# Design review: a nanobody against a Saprospira DUF6406 protein

Target, a DUF6406 domain-containing protein from Saprospira (possibly one domain of it): MTKEYIIEQGVPAPLGSATVSAATVNAEMAVLLYFQEEQEFELEVGDEFEIQGKKYQLKSLHPDGKSRKFPYLVLIEVGQE

Starting nanobody (VHH, 125 residues): DVQLVESGGGLVQPGGSLRLSCAASGRTSSIVFMGWFRQAPGKEREFVVAIRRSGRTYDAVSLEGRFTISRDNAKNTVYLQINSLRPEDTAVYYCASLRGVDLWLLGNVEGYDYWGQGTLVTVSS

Modelled complex:
């Protein structure tokens, strides 16, 4: 089973040894900040990117729900052989 | 192996409009962004606009929205519509492609993988 990573907007979270945060999460895209390298990624669902040698993909965007307190996004780790 | 070919440059009057084209061929499936840069005489090449495969666009704030990028998916072609042309818009306009999603590379010449040969736009009275 592929491990999923939930990143809430405005909440720094670990991604392996990296620290990331979702600066923007809306229905069309997200901006993911990678603090250690001061990188910003603009991601649409299906986009892939690499942090510290691991490849990730934006699986889904969750900009809002009536019961949710924060927008969030879901990443999966991909491309490992 | 992406080839980019610009066209549509020429001589125009101030206040006029011009549409540039950039046709992409080769391994175009790897392209995330296609963008336009320009280089005026004696200046560094500067970012103008870019567009993602999804159609989302990004423009340089200093250009006041006079530059509009669009794409034709059937032709693997992007277009640059330049309106209200001014003499300071005189430049060689370059099309470029970028494979990454890193926003810092989007406006940076060094981030783009492939370039066209450029098309000259001259705005004169």
């Amino acid at each position: 089973m592929t491990k999923e990573y939930i990143i809430e907007q405005g909440v720094p979270a670990p991604l392996g040894s990296a620290t990331v945060s979702a600066a923007t999460v809306n229905a069309e895209m997200a901006v993911l900040l990678y603090f250690q390298e001061e990188q910003e990624f603009e991601l649409e669902v299906g986009d892939e990117f690499e942090i510290q040698g691991k490849k990730y993909q934006l699986k889904s965007l969750h900009p809002d729900g009536k019961s949710r307190k924060f927008p969030y996004l879901v990443l999966i780790e991909v491309g490992q052989e | 192996d992406v080839q980019l070919v610009e066209s549509g440059g020429g001589l125009v009057q101030p206040g006029g409009s011009l549409r540039l084209s950039c046709a992409a061929s080769g391994r175009t499936s790897s392209i995330v962004f296609m963008g336009w840069f320009r280089q005026a005489p004696g200046k560094e090449r500067e970012f103008v606009v870019a567009i993602r495969r999804s159609g989302r666009t990004y423009d340089a704030v200093s250009l006041e929205g006079r530059f509009t990028i669009s794409r034709d998916n059937a032709k693997n072609t992007v277009y640059l519509q330049i309106n209200s042309l001014r003499p300071e818009d005189t430049a060689v306009y370059y099309c470029a492609s970028l494979r990454g999603v890193d926003l810092w590379l989007l406006g940076n010449v060094e981030g783009y993988d492939y370039w066209g040969q450029g098309t000259l736009v001259t705005v004169s009275s």

The site of interest on the target comprises strand residues Asn26, Met29, Glu38 through Leu43 and Asp47 through Phe49, plus loop residues Glu28 and Glu44. Every structure and binding outcome here comes from prediction, with nothing measured.

Numbering is sequential along each chain and follows no antibody scheme. All changes are in the binder, and each variant is compared with the parent sequence, the best design up to that point. The first parent is the starting nanobody, which the modelling cannot place reliably on the target.

Variant 1. R52S+S54T+Y58M+V101A is expected to be a weaker binder. It removes a positive charge and an aromatic ring from CDR2 and shortens a CDR3 side chain. Neither design docks convincingly, so no contact explains the loss, and the parent stays.

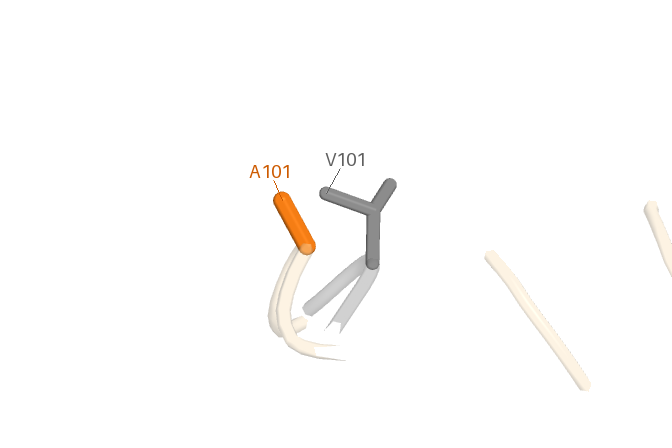
V101A with the designs superimposed and no target residue near enough to draw; close-ups show old side chains in gray, new ones in orange and target residues in blue. In every panel, a dashed line is a polar contact in that particular model; the text follows the consensus of the predictions, so the two can differ.

Variant 2. R99N leaves predicted binding about the same. Replacing this CDR3 arginine with a neutral amide does not settle the nanobody on the target, and the change is not kept.

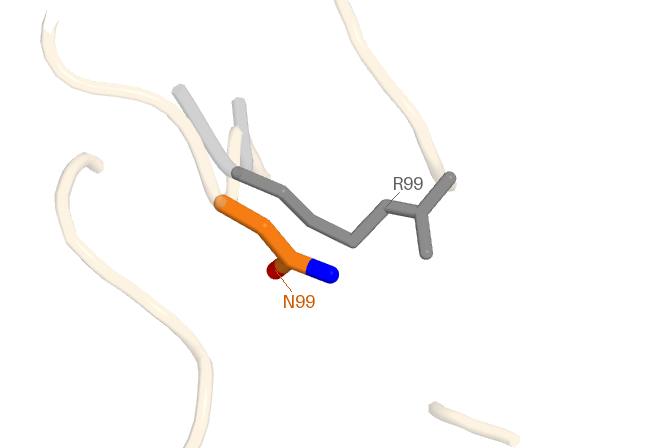
R99N, with no target residue close enough to draw.

Variant 3. Y58G+V101F+D102F gives a predicted loss. CDR2 gives up a ring and CDR3 gains adjacent phenylalanines, but the added hydrophobic surface yields no dependable binding mode. The parent stands.

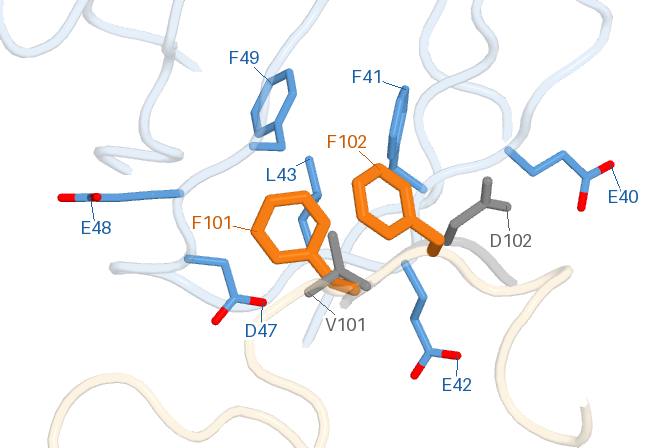
V101F and D102F with target residues including Phe41, Leu43 and Phe49.

Variant 4. With R56H+V101E+W104L, predicted binding is weaker. Losing a CDR2 arginine and adding a CDR3 glutamate makes the binder more negative, which may suit an acidic target poorly. The placement is too uncertain to confirm this, and the variant is dropped.

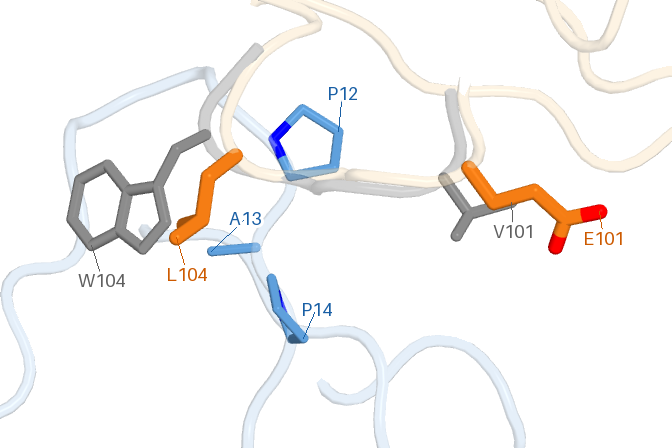
V101E and W104L, designs superimposed, with target Pro12, Ala13 and Pro14.

Variant 5. R56N+Y58G+L103I is expected to bind more weakly. It strips large side chains from CDR2 and puts a beta-branched one in CDR3. There is still no trustworthy interface to interpret, and the parent is retained.

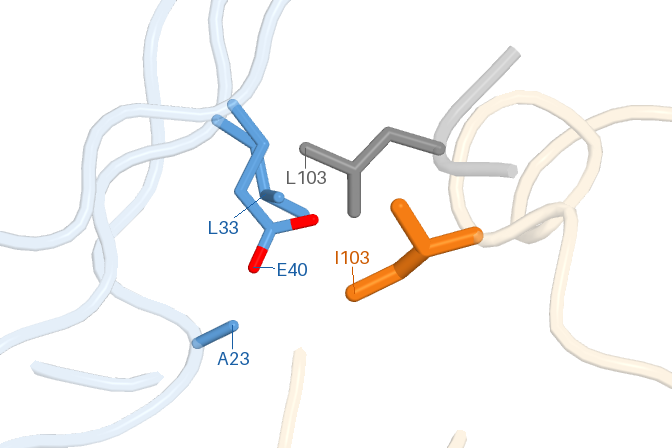
L103I, designs superimposed, with target Ala23, Leu33 and Glu40.

Variant 6. R52S+S54R+Y58F+D102E makes little difference to predicted binding. It effectively moves an arginine along CDR2, removes the Tyr58 hydroxyl and lengthens a CDR3 acid. The orientation remains unresolved, and none of this carries forward.

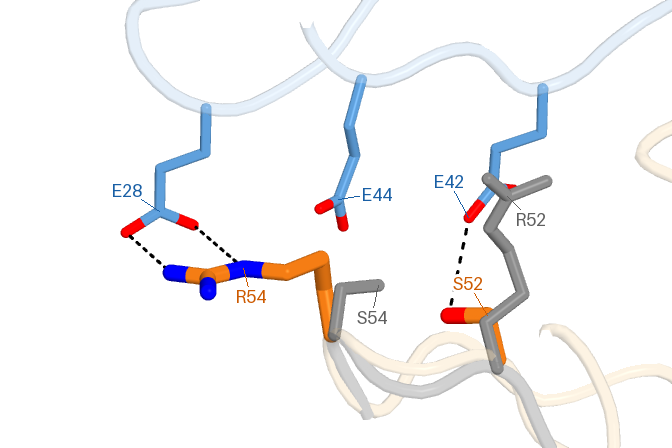
R52S and S54R, designs superimposed, with target Glu28, Glu42 and Glu44.

Variant 7. Y58R is expected to be a stronger binder. The nanobody now takes a defined position, with Arg58 in CDR2 forming a salt bridge to target Glu42. Its neighbour Arg52 pairs with target Glu42, Glu44 and Asp47 and hydrogen-bonds to the Glu42 backbone. The extra positive charge plausibly helps hold CDR2 against this acidic patch. This becomes the parent sequence.

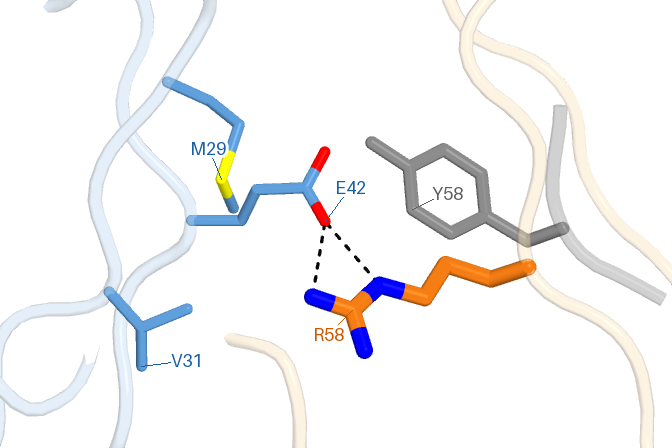
Y58R with target Met29, Val31 and Glu42.

Variant 8. F33V+R52G+D102H brings a large predicted loss. The defined interface disappears. In the parent, CDR1's Phe33 only grazes target Glu42, while CDR3's Asp102 hydrogen-bonds to target Gln39 and rests against Phe41. Glycine cannot replace the salt bridges of Arg52, making that the likeliest cause, though it is not isolated. The Y58R parent stays.

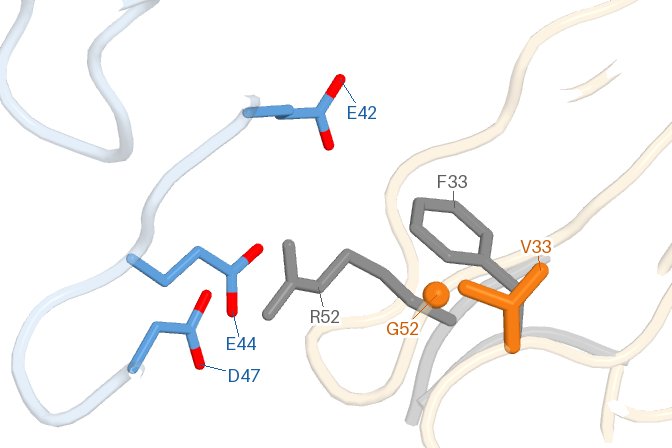
R52G and F33V, designs superimposed, with target Glu42, Glu44 and Asp47.

Variant 9. R99N, now on the Y58R parent, leaves predicted binding essentially unchanged. Neither arginine nor asparagine at this CDR3 position makes lasting contact with the target, which suggests that positive charge helps mainly where it reaches an acid. The change is not adopted.

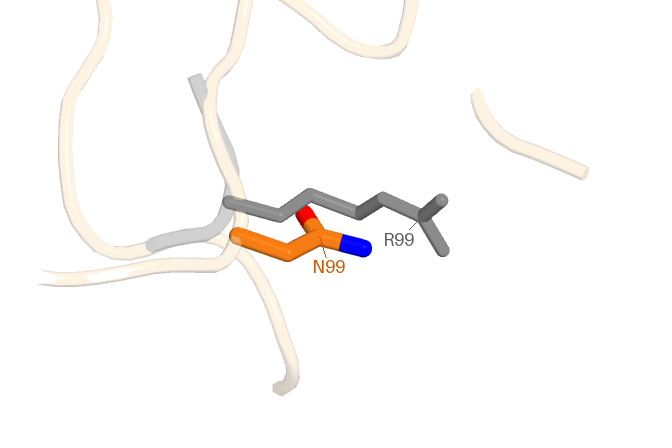
R99N, with no target residue within drawing range.

Variant 10. F33Y+D102N+W104N yields a predicted gain. The new hydroxyl of Tyr33 turns a glancing contact with target Glu42 into a hydrogen bond. Asn102 gives up the bond to target Gln39 but stays against Phe41, and removes a negative charge near an acidic strand. Trp104 scarcely met target Glu40, whereas Asn104 hydrogen-bonds to the backbone of Glu38 and Glu40. Binder Arg56 also comes to lie against target Glu42. Better polar pairing probably explains the gain, though no change can be credited alone. All three enter the parent sequence.

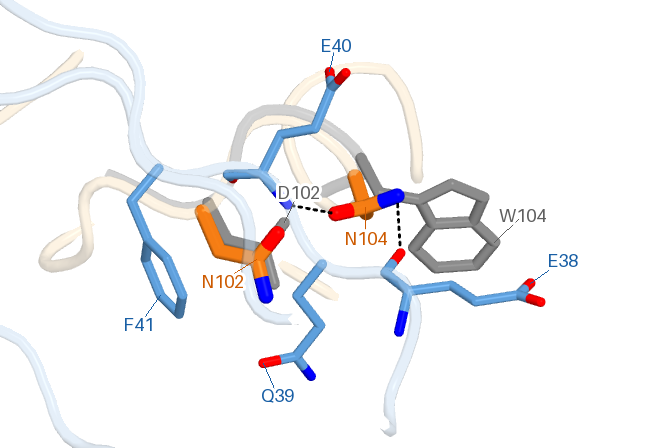
D102N and W104N with target Glu38, Gln39, Glu40 and Phe41.

Variant 11. For Y33E+S54Y+R56F+R58H, predicted binding is much weaker. The model no longer settles on an interface. In the parent, Tyr33 and Arg58 engage target Glu42, Ser54 hydrogen-bonds to target Glu44, and Arg56 forms salt bridges with target Glu28 and Glu44 while lying against Met29. Removing those arginines and placing an acid near Glu42 probably spoils the charge match. The variant is discarded.

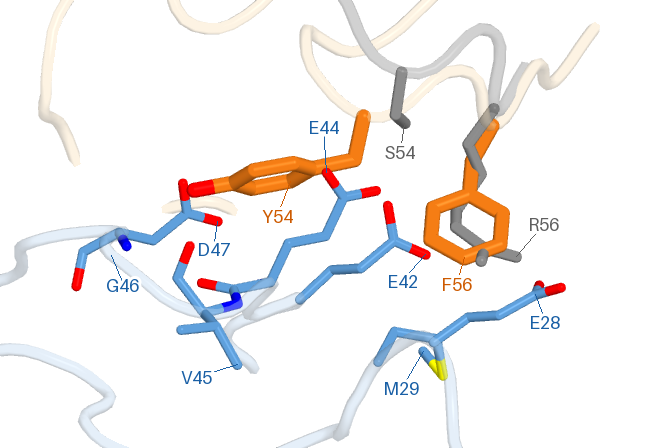
S54Y and R56F, designs superimposed, with target residues including Glu28, Met29 and Glu44.

Variant 12. Y33D+S54N+V101Y is expected to be a far weaker binder. Again the placement becomes unreliable. The parent's Val101, in CDR3, nestles against target Phe41, Leu43 and Asp47 and makes a backbone-to-backbone hydrogen bond with Glu42. Tyrosine may be too bulky there, and Asp33 could repel the target glutamate that Tyr33 bonds to. Asn54 may also disturb the contact with target Glu44. The parent is unchanged.

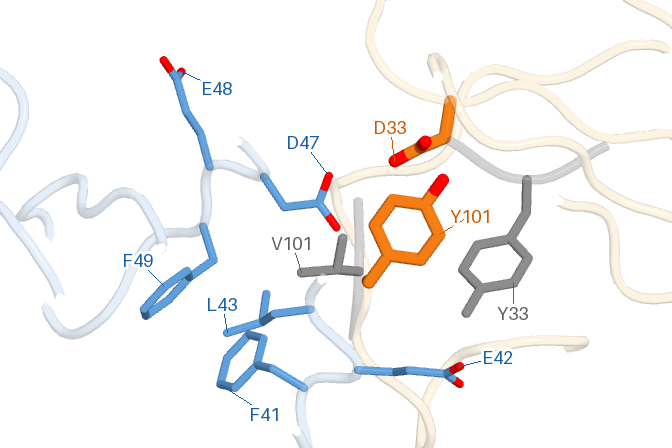
V101Y and Y33D with target residues including Phe41, Glu42 and Leu43.

Variant 13. R56Y+V101F+N102K produces a large predicted loss. No reliable binding mode survives. Tyrosine cannot reproduce the salt bridges of Arg56, phenylalanine may crowd the space Val101 fills, and lysine replaces the asparagine lying against target Phe41. Net charge is unchanged, suggesting that the location of charge and the fit of side chains matter. These changes are set aside.

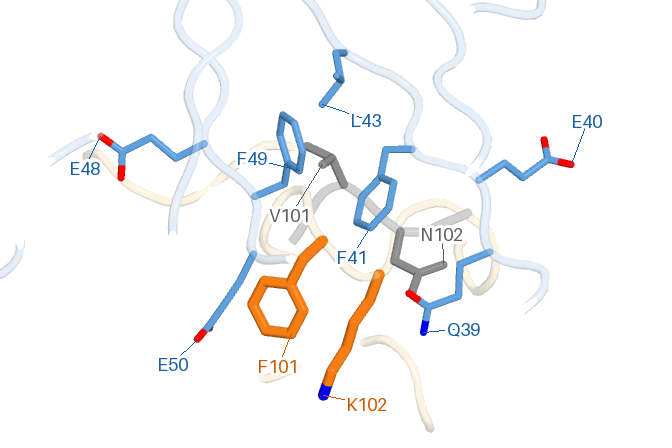
V101F and N102K with target residues including Glu40, Phe41 and Leu43.

Variant 14. I31T+R58H+Y112W is expected to be a stronger binder. His58 exchanges the arginine's salt bridge with target Glu42 for a hydrogen bond, so a salt bridge here is evidently dispensable in this background. Positions 31 in CDR1 and 112 in CDR3 have no persistent target contact before or after, and the contacts do not clearly explain the gain. R58H was also in variant 11, whose loss therefore more likely reflects its other changes. All three changes are carried forward.

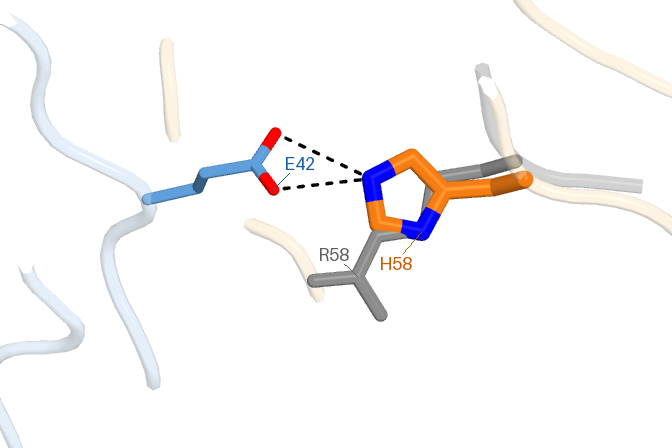
R58H with target Glu42.

Variant 15. S54L weakens predicted binding. At this CDR2 position, the serine hydroxyl hydrogen-bonds to target Glu44, while leucine merely leans against it. A hydrocarbon side chain offers a carboxylate no polar partner, which is the probable cost. Ser54 stays.

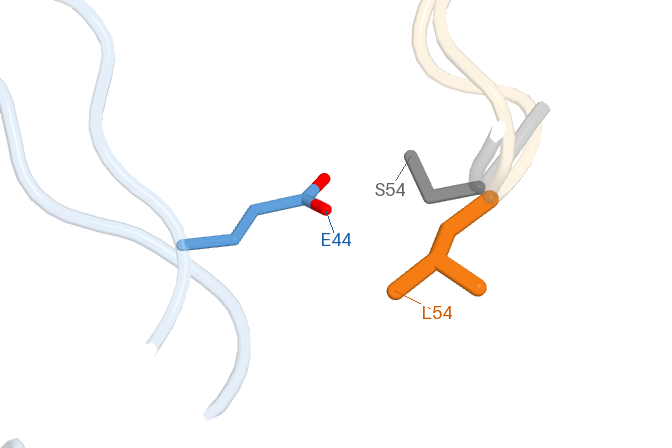
S54L with target Glu44.

Variant 16. R99N+G100S+G111A+D113N gives a predicted gain. None of these CDR3 positions holds a steady target contact in either design, so direct interactions do not account for it. Replacing glycines may stiffen the loop, and Asn113 offsets the charge lost with Arg99, but both explanations are conjecture. R99N alone made little difference on earlier parents. The whole set joins the parent sequence.

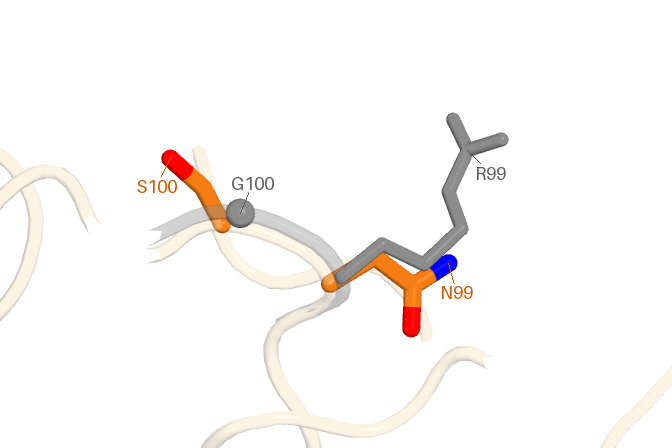
R99N and G100S, with no target residue close enough to draw.

Variant 17. With R52F+S54A+R56Y+N104H, predicted binding is far weaker. Here the nanobody still docks. Phe52 lies against target Met29, Glu42, Leu43 and Glu44 but loses the arginine's salt bridges and hydrogen bond. Tyr56 trades the salt bridge with target Glu28 for a hydrogen bond to Asn26. Ala54 bonds to target Glu44 through its own backbone, His104 bonds to target Glu38 and Glu40, and binder Arg53 picks up target Glu44 and Asp47. These new contacts apparently cannot make up for the lost arginines, and the parent is kept.

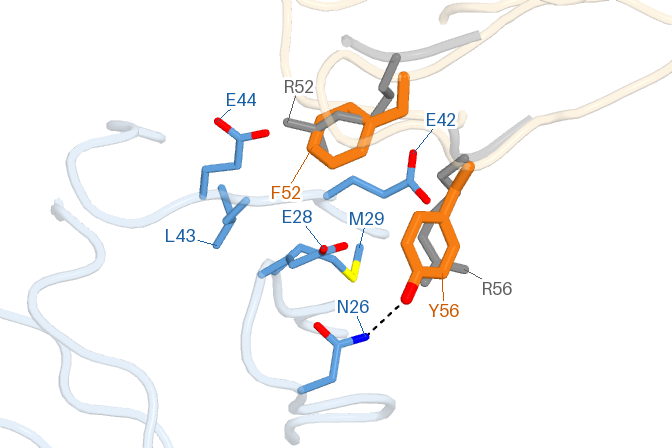
R52F and R56Y, designs superimposed, with target residues including Glu28, Met29, Glu42 and Glu44.

Variant 18. Y33F+R52K+V101W is expected to bind much more weakly. The interface is no longer well defined. Phe33 lacks the hydroxyl that bonds to target Glu42, lysine keeps the charge of Arg52 without its broad hydrogen-bonding group, and tryptophan is far larger than Val101. Any of these could contribute, and none is kept.

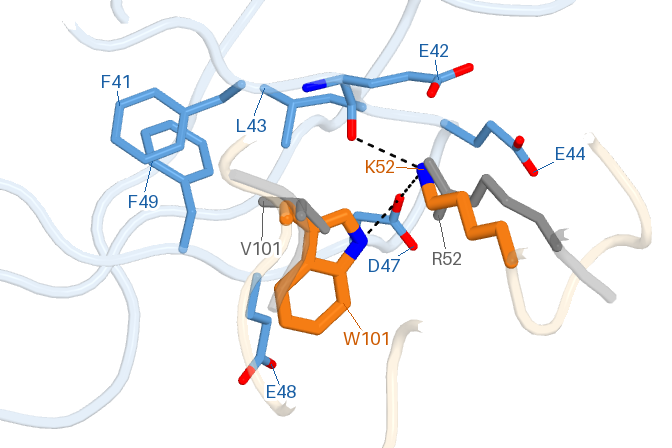
V101W and R52K with target residues including Phe41, Glu42, Leu43 and Asp47.

Variant 19. S54L, on the current parent, gives a predicted loss. Leucine again replaces the hydrogen bond to target Glu44 with simple packing, and this time binder Arg56 also loses its salt bridge to target Glu28. The repeat supports a small polar residue at position 54, and the parent stands.

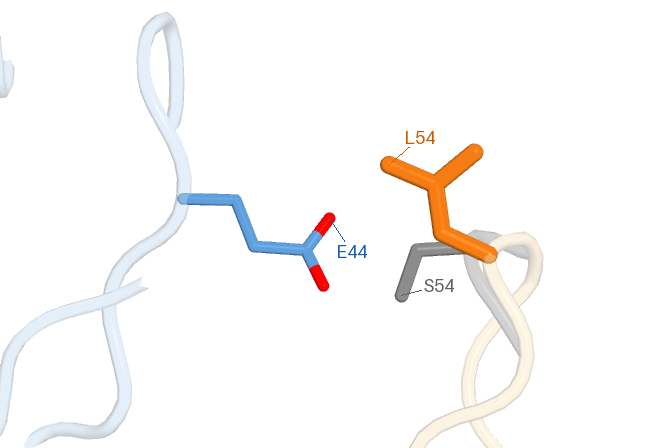
S54L beside target Glu44.

The best design overall is variant 16, which has a confidently modelled interface and is expected to be a far stronger binder than the start. It carries I31T+F33Y+Y58H+R99N+G100S+D102N+W104N+G111A+Y112W+D113N.

Final sequence: DVQLVESGGGLVQPGGSLRLSCAASGRTSSTVYMGWFRQAPGKEREFVVAIRRSGRTHDAVSLEGRFTISRDNAKNTVYLQINSLRPEDTAVYYCASLNSVNLNLLGNVEAWNYWGQGTLVTVSS

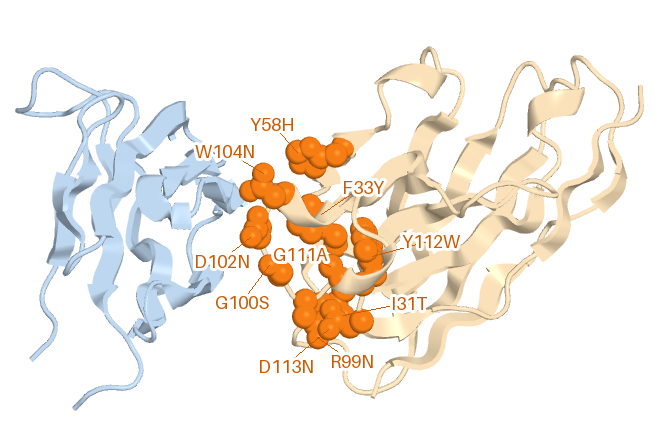
The final complex, with the target in pale blue, the binder in pale orange and side chains that differ from the start as orange spheres.

The predictions favor a binder that meets this target's acidic patch with well-placed arginines and hydrogen-bond donors. Target Glu42 is the hub, engaged by binder Tyr33, Arg52 and His58; arginine also serves at position 58. Arg52 additionally reaches target Glu44 and Asp47, while Arg56 pairs with target Glu28 and covers Met29. Position 54 favors a small hydroxyl side chain facing target Glu44.

In CDR3, the models favor backbone pairing along the target strand, with binder Val101 bonding to Glu42 and Leu103 to Glu40. A compact hydrophobic residue at 101 fits against target Phe41 and Leu43. Neutral amides suit 102, against target Phe41, and 104, at the target Glu40 backbone.

The clearest thing to avoid is leucine at 54, which gives a predicted loss by itself on different parents. Acids at 33, aromatics at 56 or 101, and replacements of Arg52 all accompany large predicted losses once an interface is established, although each appears only alongside other changes.